# Minibinder design against an HTH hxlR-type domain-containing protein

Target, an HTH hxlR-type domain-containing protein: MPRIRHERFDCSPGCTVEGTLRYIDGKWKGVVLYHLLESTLRFNEIRRRIPNCTQRMLTNQLREMEADGLIARKVYAEVPPKVEYSLTQRGKSLEPVVTALKAWGDANVTIDPQRSQAAA

Starting minibinder: GNEEKYEERLAIAEKRNGMLFEELLAMFMAANSDSEEDKKKMISYFRKELPKLKSEEDIVEFWEDVLYDVKVFLESQ

Backbone model:
């Protein structure tokens, strides 16, 4: 099936790299993918894993990822409602990309040791 | 008794989240078609579960799990 979302590639070497980055751009999408590789999570469970991400930002990122077919939202019909997020098959196929990004980042990006401590 | 534990722990959750329980209920009702039966179920759920919690952290987490799922459900409508 043709790639509808990439209707106009210039076909230069590496142009699909730019297309791929679009799926994980935004402030938190790569980090969300990373955590969902480990397990299915509720919204607040994701939020607690990314303490400097606001509720509004996380909501927007999850909606975009769902629209891109990377995650699935499952609603349980109970009171109170329960909502879970998991990777789709397409989302899981990004595992090698996320793993490579983390490996490079671990070696090359400086991390503030206290950033995960922001909310206590 | 259980009513006193419920009230104490509800107050803890409200203070830590800066939100009254009636506000959380209003969001829930908006997300859940304004059913009075479901409102009663939500109140009953809180009355049942809050007395079981052992720490302030458990109380805050309980509230947040409900709050954020309600918010997500409301925003998905």
């Amino acid at each position: 099936m043709p790639r509808i979302r990439h209707e106009r590639f210039d076909c230069s070497p590496g142009c699909t790299v730019e297309g791929t980055l679009r799926y994980i751009d935004g402030k938190w999408k790569g980090v969300v993918l990373y955590h969902l590789l480990e397990s299915t999570l509720r919204f607040n469970e994701i939020r607690r894993r990314i303490p400097n991400c606001t509720q509004r930002m996380l909501t927007n990122q999850l909606r975009e990822m769902e629209a891109d077919g990377l995650i699935a939202r499952k609603v349980y019909a109970e009171v109170p409602p329960k909502v879970e997020y998991s990777l789709t098959q397409r989302g899981k196929s990004l595992e090698p990309v996320v793993t490579a990004l983390k490996a490079w980042g671990d070696a090359n990006v400086t991390i503030d040791p206290q950033r995960s401590q922001a909310a206590a | 008794g259980n009513e006193e534990k419920y009230e104490e722990r509800l107050a803890i959750a409200e203070k830590r989240n800066g939100m009254l329980f009636e506000e959380l209920l209003a969001m829930f009702m908006a997300a859940n078609s304004d059913s009075e039966e479901d409102k009663k179920k939500m109140i009953s759920y809180f009355r049942k579960e809050l007395p079981k919690l052992k720490s302030e952290e458990d109380i805050v987490e309980f509230w947040e799990d409900v709050l954020y799922d309600v918010k997500v459900f409301l925003e998905s409508q």

All structures and changes in binding described here are computed predictions, and none has been confirmed by measurement.

Candidate 1. In silico, Asp38→Ala with Val72→Ala should raise affinity over the starting design. On binder helix 3, Ala38 only grazes target Val79, which the aspartate rested against. On helix 4, position 72 trades target Phe43 for Val83, while binder Phe73 gains target Ala77. A smaller side chain may let the helix settle better, though neither mutation is tested alone. This candidate becomes the parent.

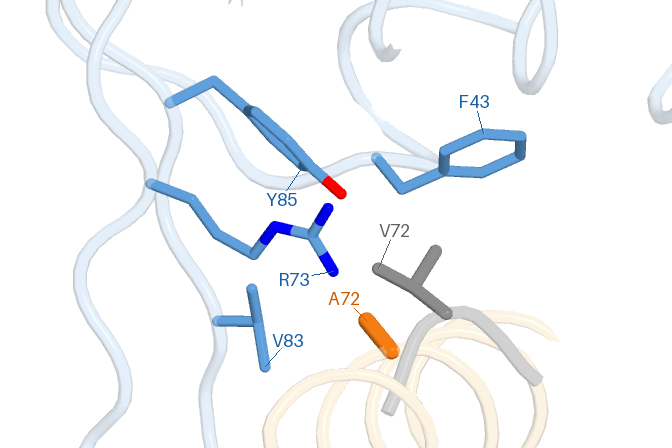
Val72→Ala near target Phe43, Arg73, Val83 and Tyr85, with the old side chain gray, the new one orange and target residues blue. Throughout, dashed lines are the polar contacts of just the one model drawn; the text goes by what most predictions agree on, which may be fewer bonds.

Candidate 2. The Tyr68→His, Phe73→His variant shows reduced predicted binding. On helix 4, Tyr68 lay against target Phe43, Asn44, Arg47 and Gln55; histidine keeps Phe43 and hydrogen-bonds to target Thr59 and Tyr85. His73 retains the phenylalanine's partners, target Val75, Ala77 and Pro81. Binder Asp65, however, loses its hydrogen bond to target Asn44 and its salt bridge to Arg48, which may offset the new bonds. The parent stays.

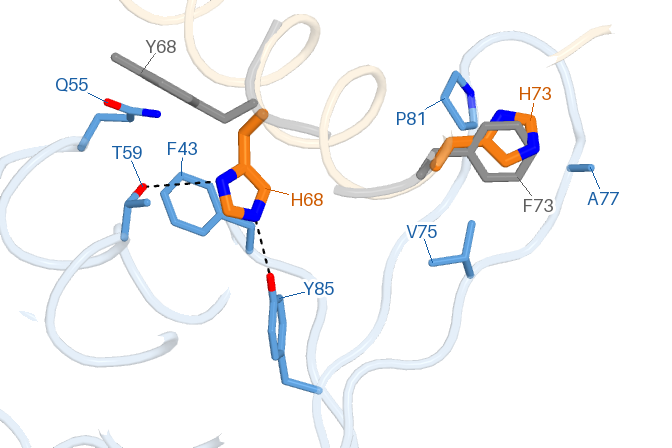
Tyr68→His and Phe73→His, with the old binder laid onto the new pose, near target Phe43, Thr59, Val75, Pro81 and Tyr85.

Candidate 3. Ala72→Pro with Glu75→Arg appears to impair predicted binding severely. No reliable complex emerges, so only the old contacts offer clues. Proline probably distorts helix 4 where Ala72 met target Val83, and arginine puts a like charge where Glu75 formed a salt bridge with target Arg63. Both are dropped.

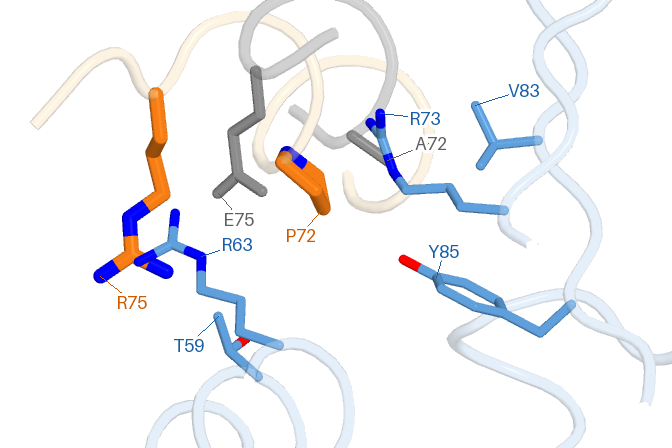
Glu75→Arg and Ala72→Pro near target Arg63, Arg73 and Val83.

Candidate 4. Predicted affinity following Tyr45→Lys, Val66→Met, Asp69→Glu and Ala72→Arg turns out far lower. The binder's placement becomes uncertain. In the parent, Tyr45 on helix 3 and Val66 on helix 4 both touch target Pro80, Asp69 pairs with target Arg42, and Ala72 sits against target Val83. Long, charged side chains may suit the nonpolar contacts poorly, but no single cause can be separated. The parent is kept.

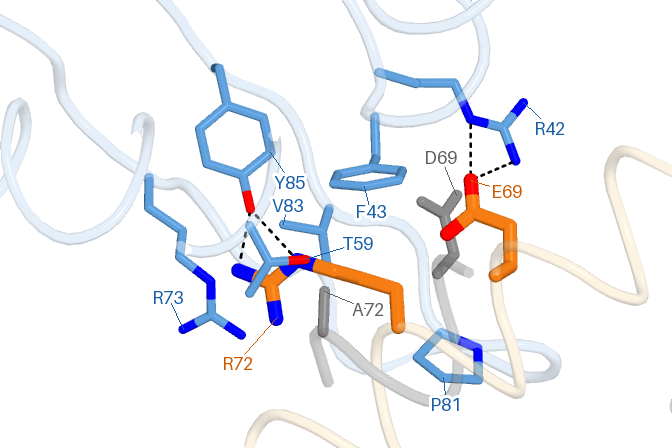
Asp69→Glu and Ala72→Arg near target Arg42, Phe43, Arg73 and Val83.

Candidate 5. Computationally, the binder carrying Asp65→Asn, Asp69→Arg, Val70→Glu and Phe73→Ile binds far less favorably than the parent. It cannot be positioned with confidence. These helix 4 mutations remove the acids that paired with target Arg48 and Arg42, put a charge where Val70 touched target Pro81, and take away the ring at 73. Repulsion between binder Arg69 and target Arg42 is one plausible cost. None is retained.

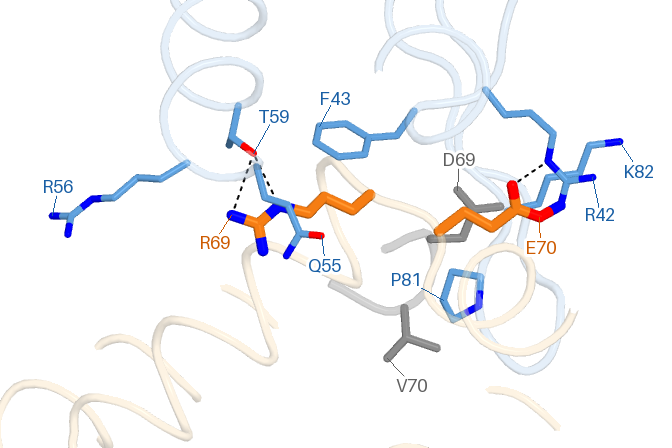
Asp69→Arg and Val70→Glu near target Arg42, Pro81 and Lys82.

Candidate 6. The Tyr68→His, Asp69→Asn mutant looks like an improvement in the model. His68 again hydrogen-bonds to target Thr59 and Tyr85 while touching Phe43. Asn69 gives up the salt bridge to target Arg42, but lies against target Pro81 and Val83 and hydrogen-bonds to the Pro81 backbone. Binder Asp65 loses the same interactions as in candidate 2, so that loss alone does not explain the earlier result. The difference lies in gaining Asn69, keeping Phe73, or both. This is the new parent.

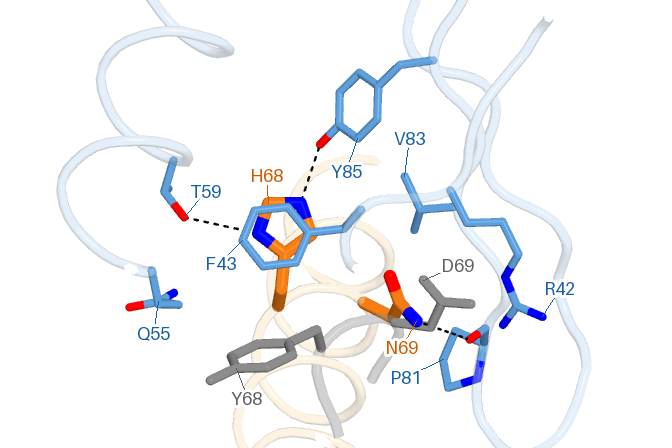
Tyr68→His and Asp69→Asn near target Phe43, Thr59, Pro81, Val83 and Tyr85.

Candidate 7. In silico, Glu61→Gln with Phe73→Lys should lower affinity sharply. There is no dependable model of this complex. Glu61, on helix 4, made a backbone hydrogen bond with target Asn44, and Phe73 covered target Val75, Ala77 and Pro81. A flexible, charged lysine is probably a poor match for that nonpolar patch. The parent stands.

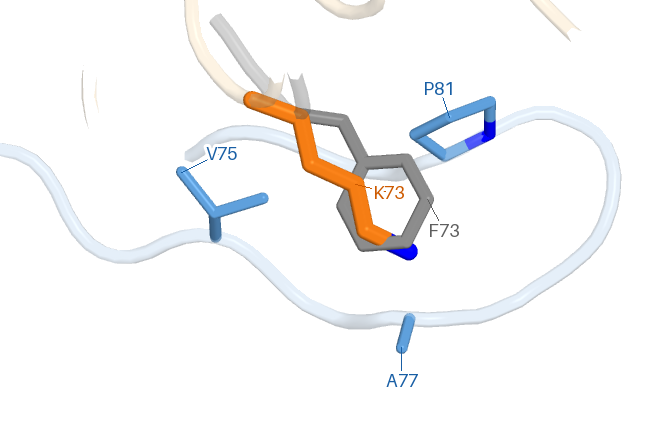
Phe73→Lys, with the variant laid onto the earlier design's pose, near target Val75, Ala77 and Pro81.

Candidate 8. The Glu61→Gln, Ala72→Ile variant shows weaker predicted binding. Gln61 loses the hydrogen bond with target Asn44 and only brushes target Arg47. Ile72 reaches the same target residues as alanine, Arg73 and Val83, so its bulk buys no new partner. Both are discarded. Since Gln61 still allows a bound model here, Lys73 is the likelier source of candidate 7's larger drop.

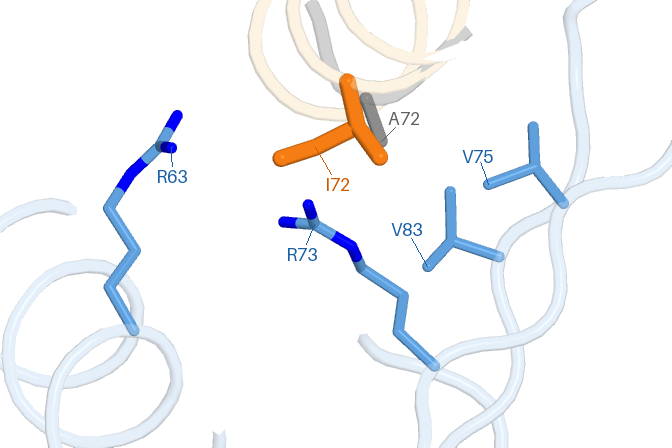
Ala72→Ile near target Arg73, Val75 and Val83.

Candidate 9. Lys41→Asp with Ala72→Asp appears to impair predicted binding greatly. No trustworthy binding mode is found. Lys41, on helix 3, leaned on target Val79, and Ala72 met target Arg73 and Val83. Aspartate offers little nonpolar surface to either valine and may be costly to bury, even beside an arginine. The parent is unchanged.

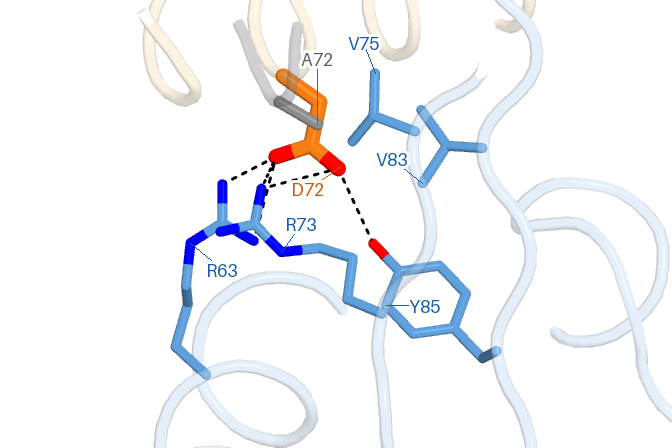
Ala72→Asp near target Arg63, Arg73, Val75 and Val83.

Candidate 10. Predicted affinity following Asp65→Val and Phe73→Val turns out lower. Val65 touches target Phe43 and Asn44 but cannot make the aspartate's hydrogen bond to the Asn44 backbone. Val73 still reaches target Val75, Ala77 and Pro81, presumably covering them less fully than a ring, and binder Ala72 loses target Val83. Neither mutation is kept.

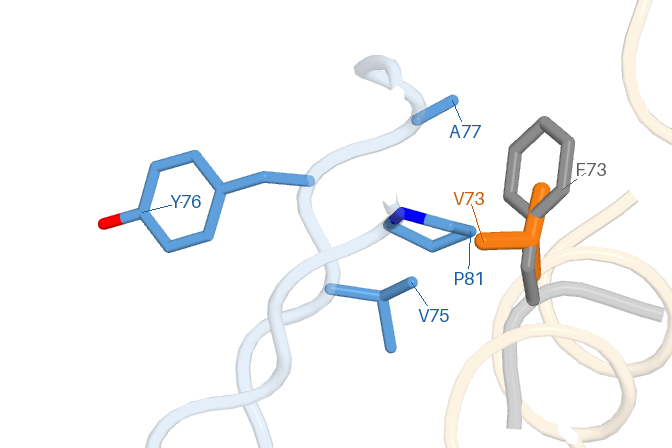
Phe73→Val near target Val75, Ala77 and Pro81.

Candidate 11. Computationally, the binder carrying Lys41→Gln, Val66→Gln, Lys71→Glu and Phe73→His binds more favorably than the parent. On helix 4, Lys71 had no consistent partner, whereas Glu71 forms a salt bridge with target Arg63. His73 preserves the contacts with target Val75, Ala77 and Pro81, and position 66 remains marginal at target Pro80. Gln41 keeps target Val79, now joined by binder Met42, while binder Asn69 loses its hydrogen bond. The charge reversal is an appealing explanation but is not isolated. All four mutations pass into the new parent.

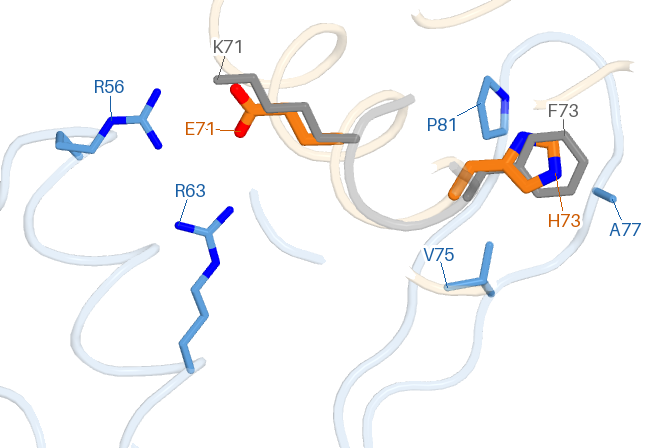
Phe73→His and Lys71→Glu near target Arg63, Val75, Ala77 and Pro81.

Candidate 12. The Tyr45→Phe, Asp65→Glu, His68→Ile, Asn69→Met mutant looks like a large step backward in the model. Its position on the target is unresolved. Isoleucine cannot supply His68's hydrogen bonds to target Thr59 and Tyr85, which may be the main cost. The other mutations alter side chains that met target Pro80, Asn44, Pro81 and Val83, and could also contribute. The parent remains.

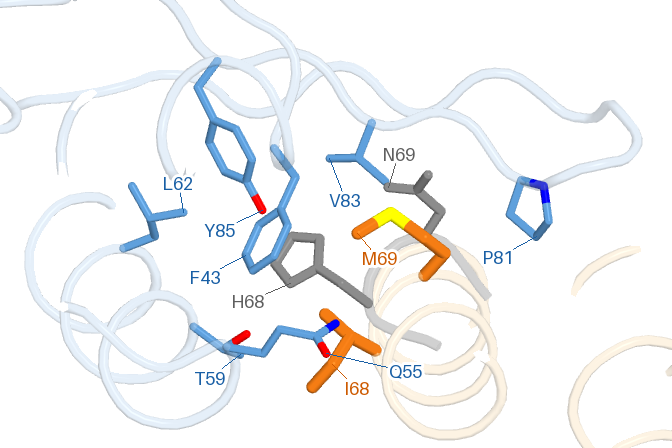
His68→Ile and Asn69→Met near target Phe43, Thr59, Pro81, Val83 and Tyr85.

Candidate 13. In silico, Phe28→Val with Asp65→Asn should leave affinity about the same. On helix 2, Val28 no longer holds the phenylalanine's contacts with target Val79 and Pro81. Asn65 stays against target Asn44 without the hydrogen bond, while binder Asn69 regains its bond to the target Pro81 backbone. The lost contacts may be minor, or compensated. The parent is retained.

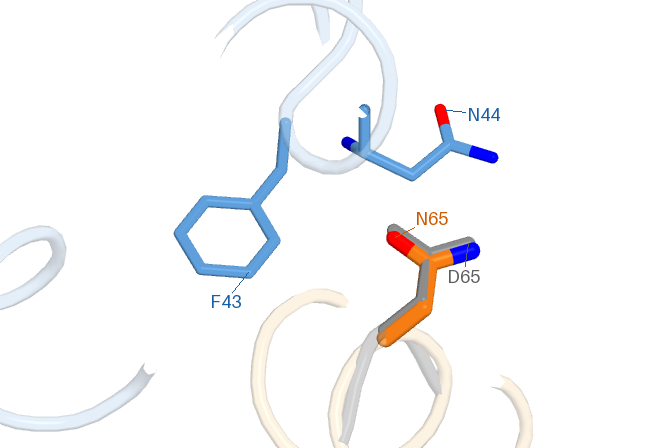
Asp65→Asn near target Phe43 and Asn44.

Candidate 14. The Phe28→Trp, Ala38→Leu variant shows reduced predicted binding. Trp28 adds target Glu78 to Val79 and Pro81, while Leu38 only skims the same loop. Binder Met42 shifts from target Val79 and Pro80 to Pro81, and binder Asp65 loses its hydrogen bond, although Asn69 recovers its own. The extra bulk seems to rearrange the fit without improving it, and is not carried forward.

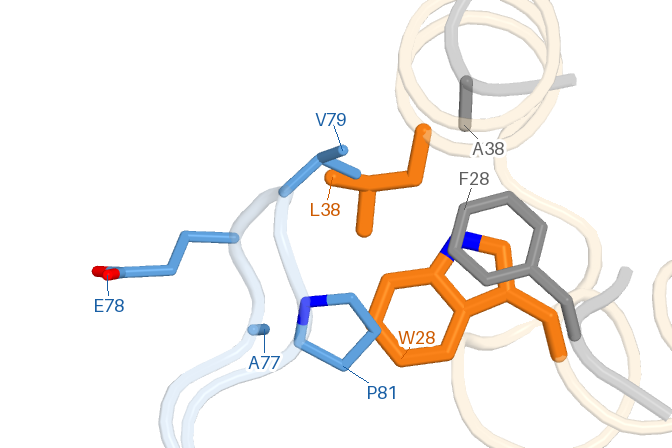
Phe28→Trp and Ala38→Leu near target Ala77, Glu78, Val79 and Pro81.

Candidate 15. Gln41→Leu, Glu71→Arg, Ala72→Val and His73→Leu together appear to impair predicted binding severely. Leu41 and Leu73 keep their predecessors' partners, and Val72 adds target Val75. But Arg71 forfeits the salt bridge to target Arg63, binder His68 loses target Thr59, and binder Ser76 loses target Val75. Added nonpolar surface apparently cannot make up for these losses. The parent holds.

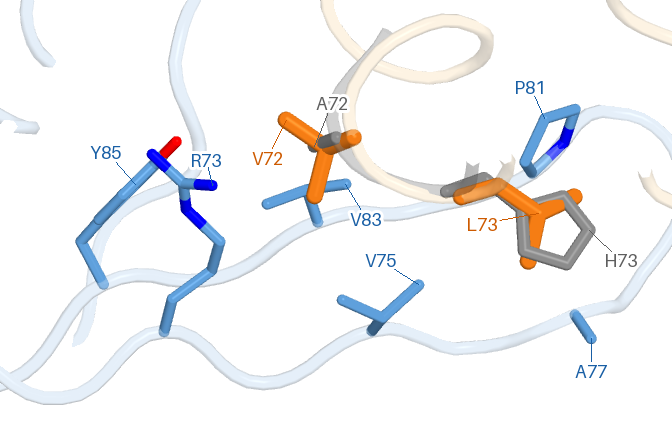
His73→Leu and Ala72→Val near target Arg73, Val75, Ala77, Pro81 and Val83.

Candidate 16. Predicted affinity following Phe28→Tyr and Ala38→Glu turns out far lower. Tyr28 keeps target Val79 and Pro81, and Glu38 makes fuller contact with Val79 than alanine did. These contacts do not explain so large a drop, though an acid near target Glu78 might be unfavorable. Both mutations are dropped.

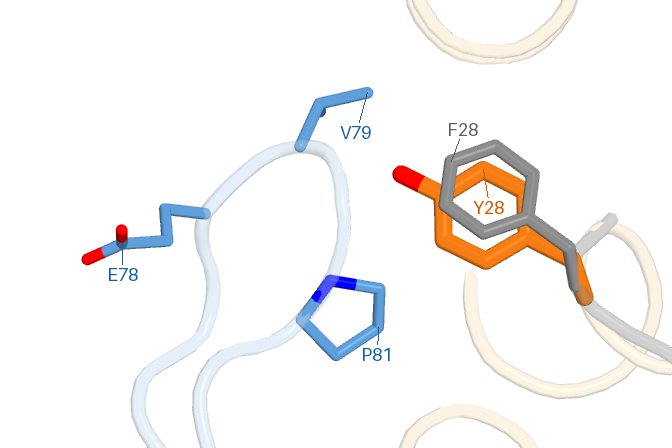
Phe28→Tyr near target Glu78, Val79 and Pro81.

The best design overall is candidate 11, with a confidently modelled interface and far better predicted binding than the start. It carries Asp38→Ala, Lys41→Gln, Val66→Gln, Tyr68→His, Asp69→Asn, Lys71→Glu, Val72→Ala and Phe73→His.

Final minibinder: GNEEKYEERLAIAEKRNGMLFEELLAMFMAANSDSEEAKKQMISYFRKELPKLKSEEDIVEFWEDQLHNVEAHLESQ

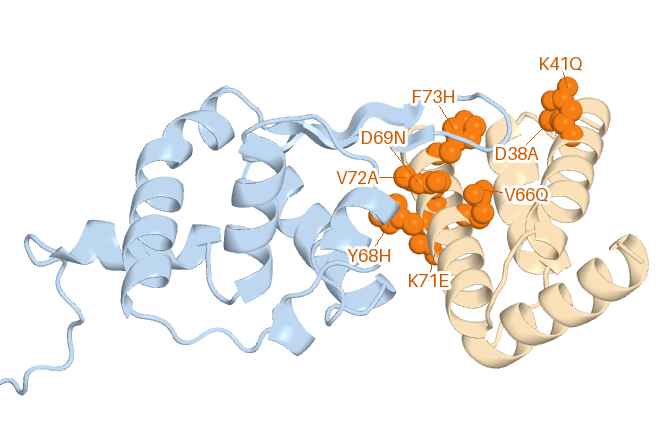
The whole final complex, with the target pale blue, the binder pale orange and side chains that differ from the start as orange spheres.

The predictions favor an interface carried mainly by binder helix 4. Its histidine at 68 touches target Phe43 and hydrogen-bonds to Thr59 and Tyr85. Beyond it, the favored side chains are a neutral asparagine at 69 and a valine at 70 against target Pro81, a small alanine at 72 against target Val83, and a ring, histidine or phenylalanine, at 73 over target Val75, Ala77 and Pro81. Binder glutamates at 61, 64, 71 and 75 complement target Arg48, Arg47, Arg63 and Arg73. Binder Phe28, Gln41, Met42 and Tyr45 cradle the target's Val79–Pro81 loop, although Phe28 may be dispensable.

Because every mutation was tested alongside others, the cautions are inferences. The predictions disfavor positive charge facing the target's arginines, proline or anything larger than alanine at binder position 72, lysine or aliphatic side chains at 73, loss of hydrogen bonding at 68, and added bulk or negative charge at 38.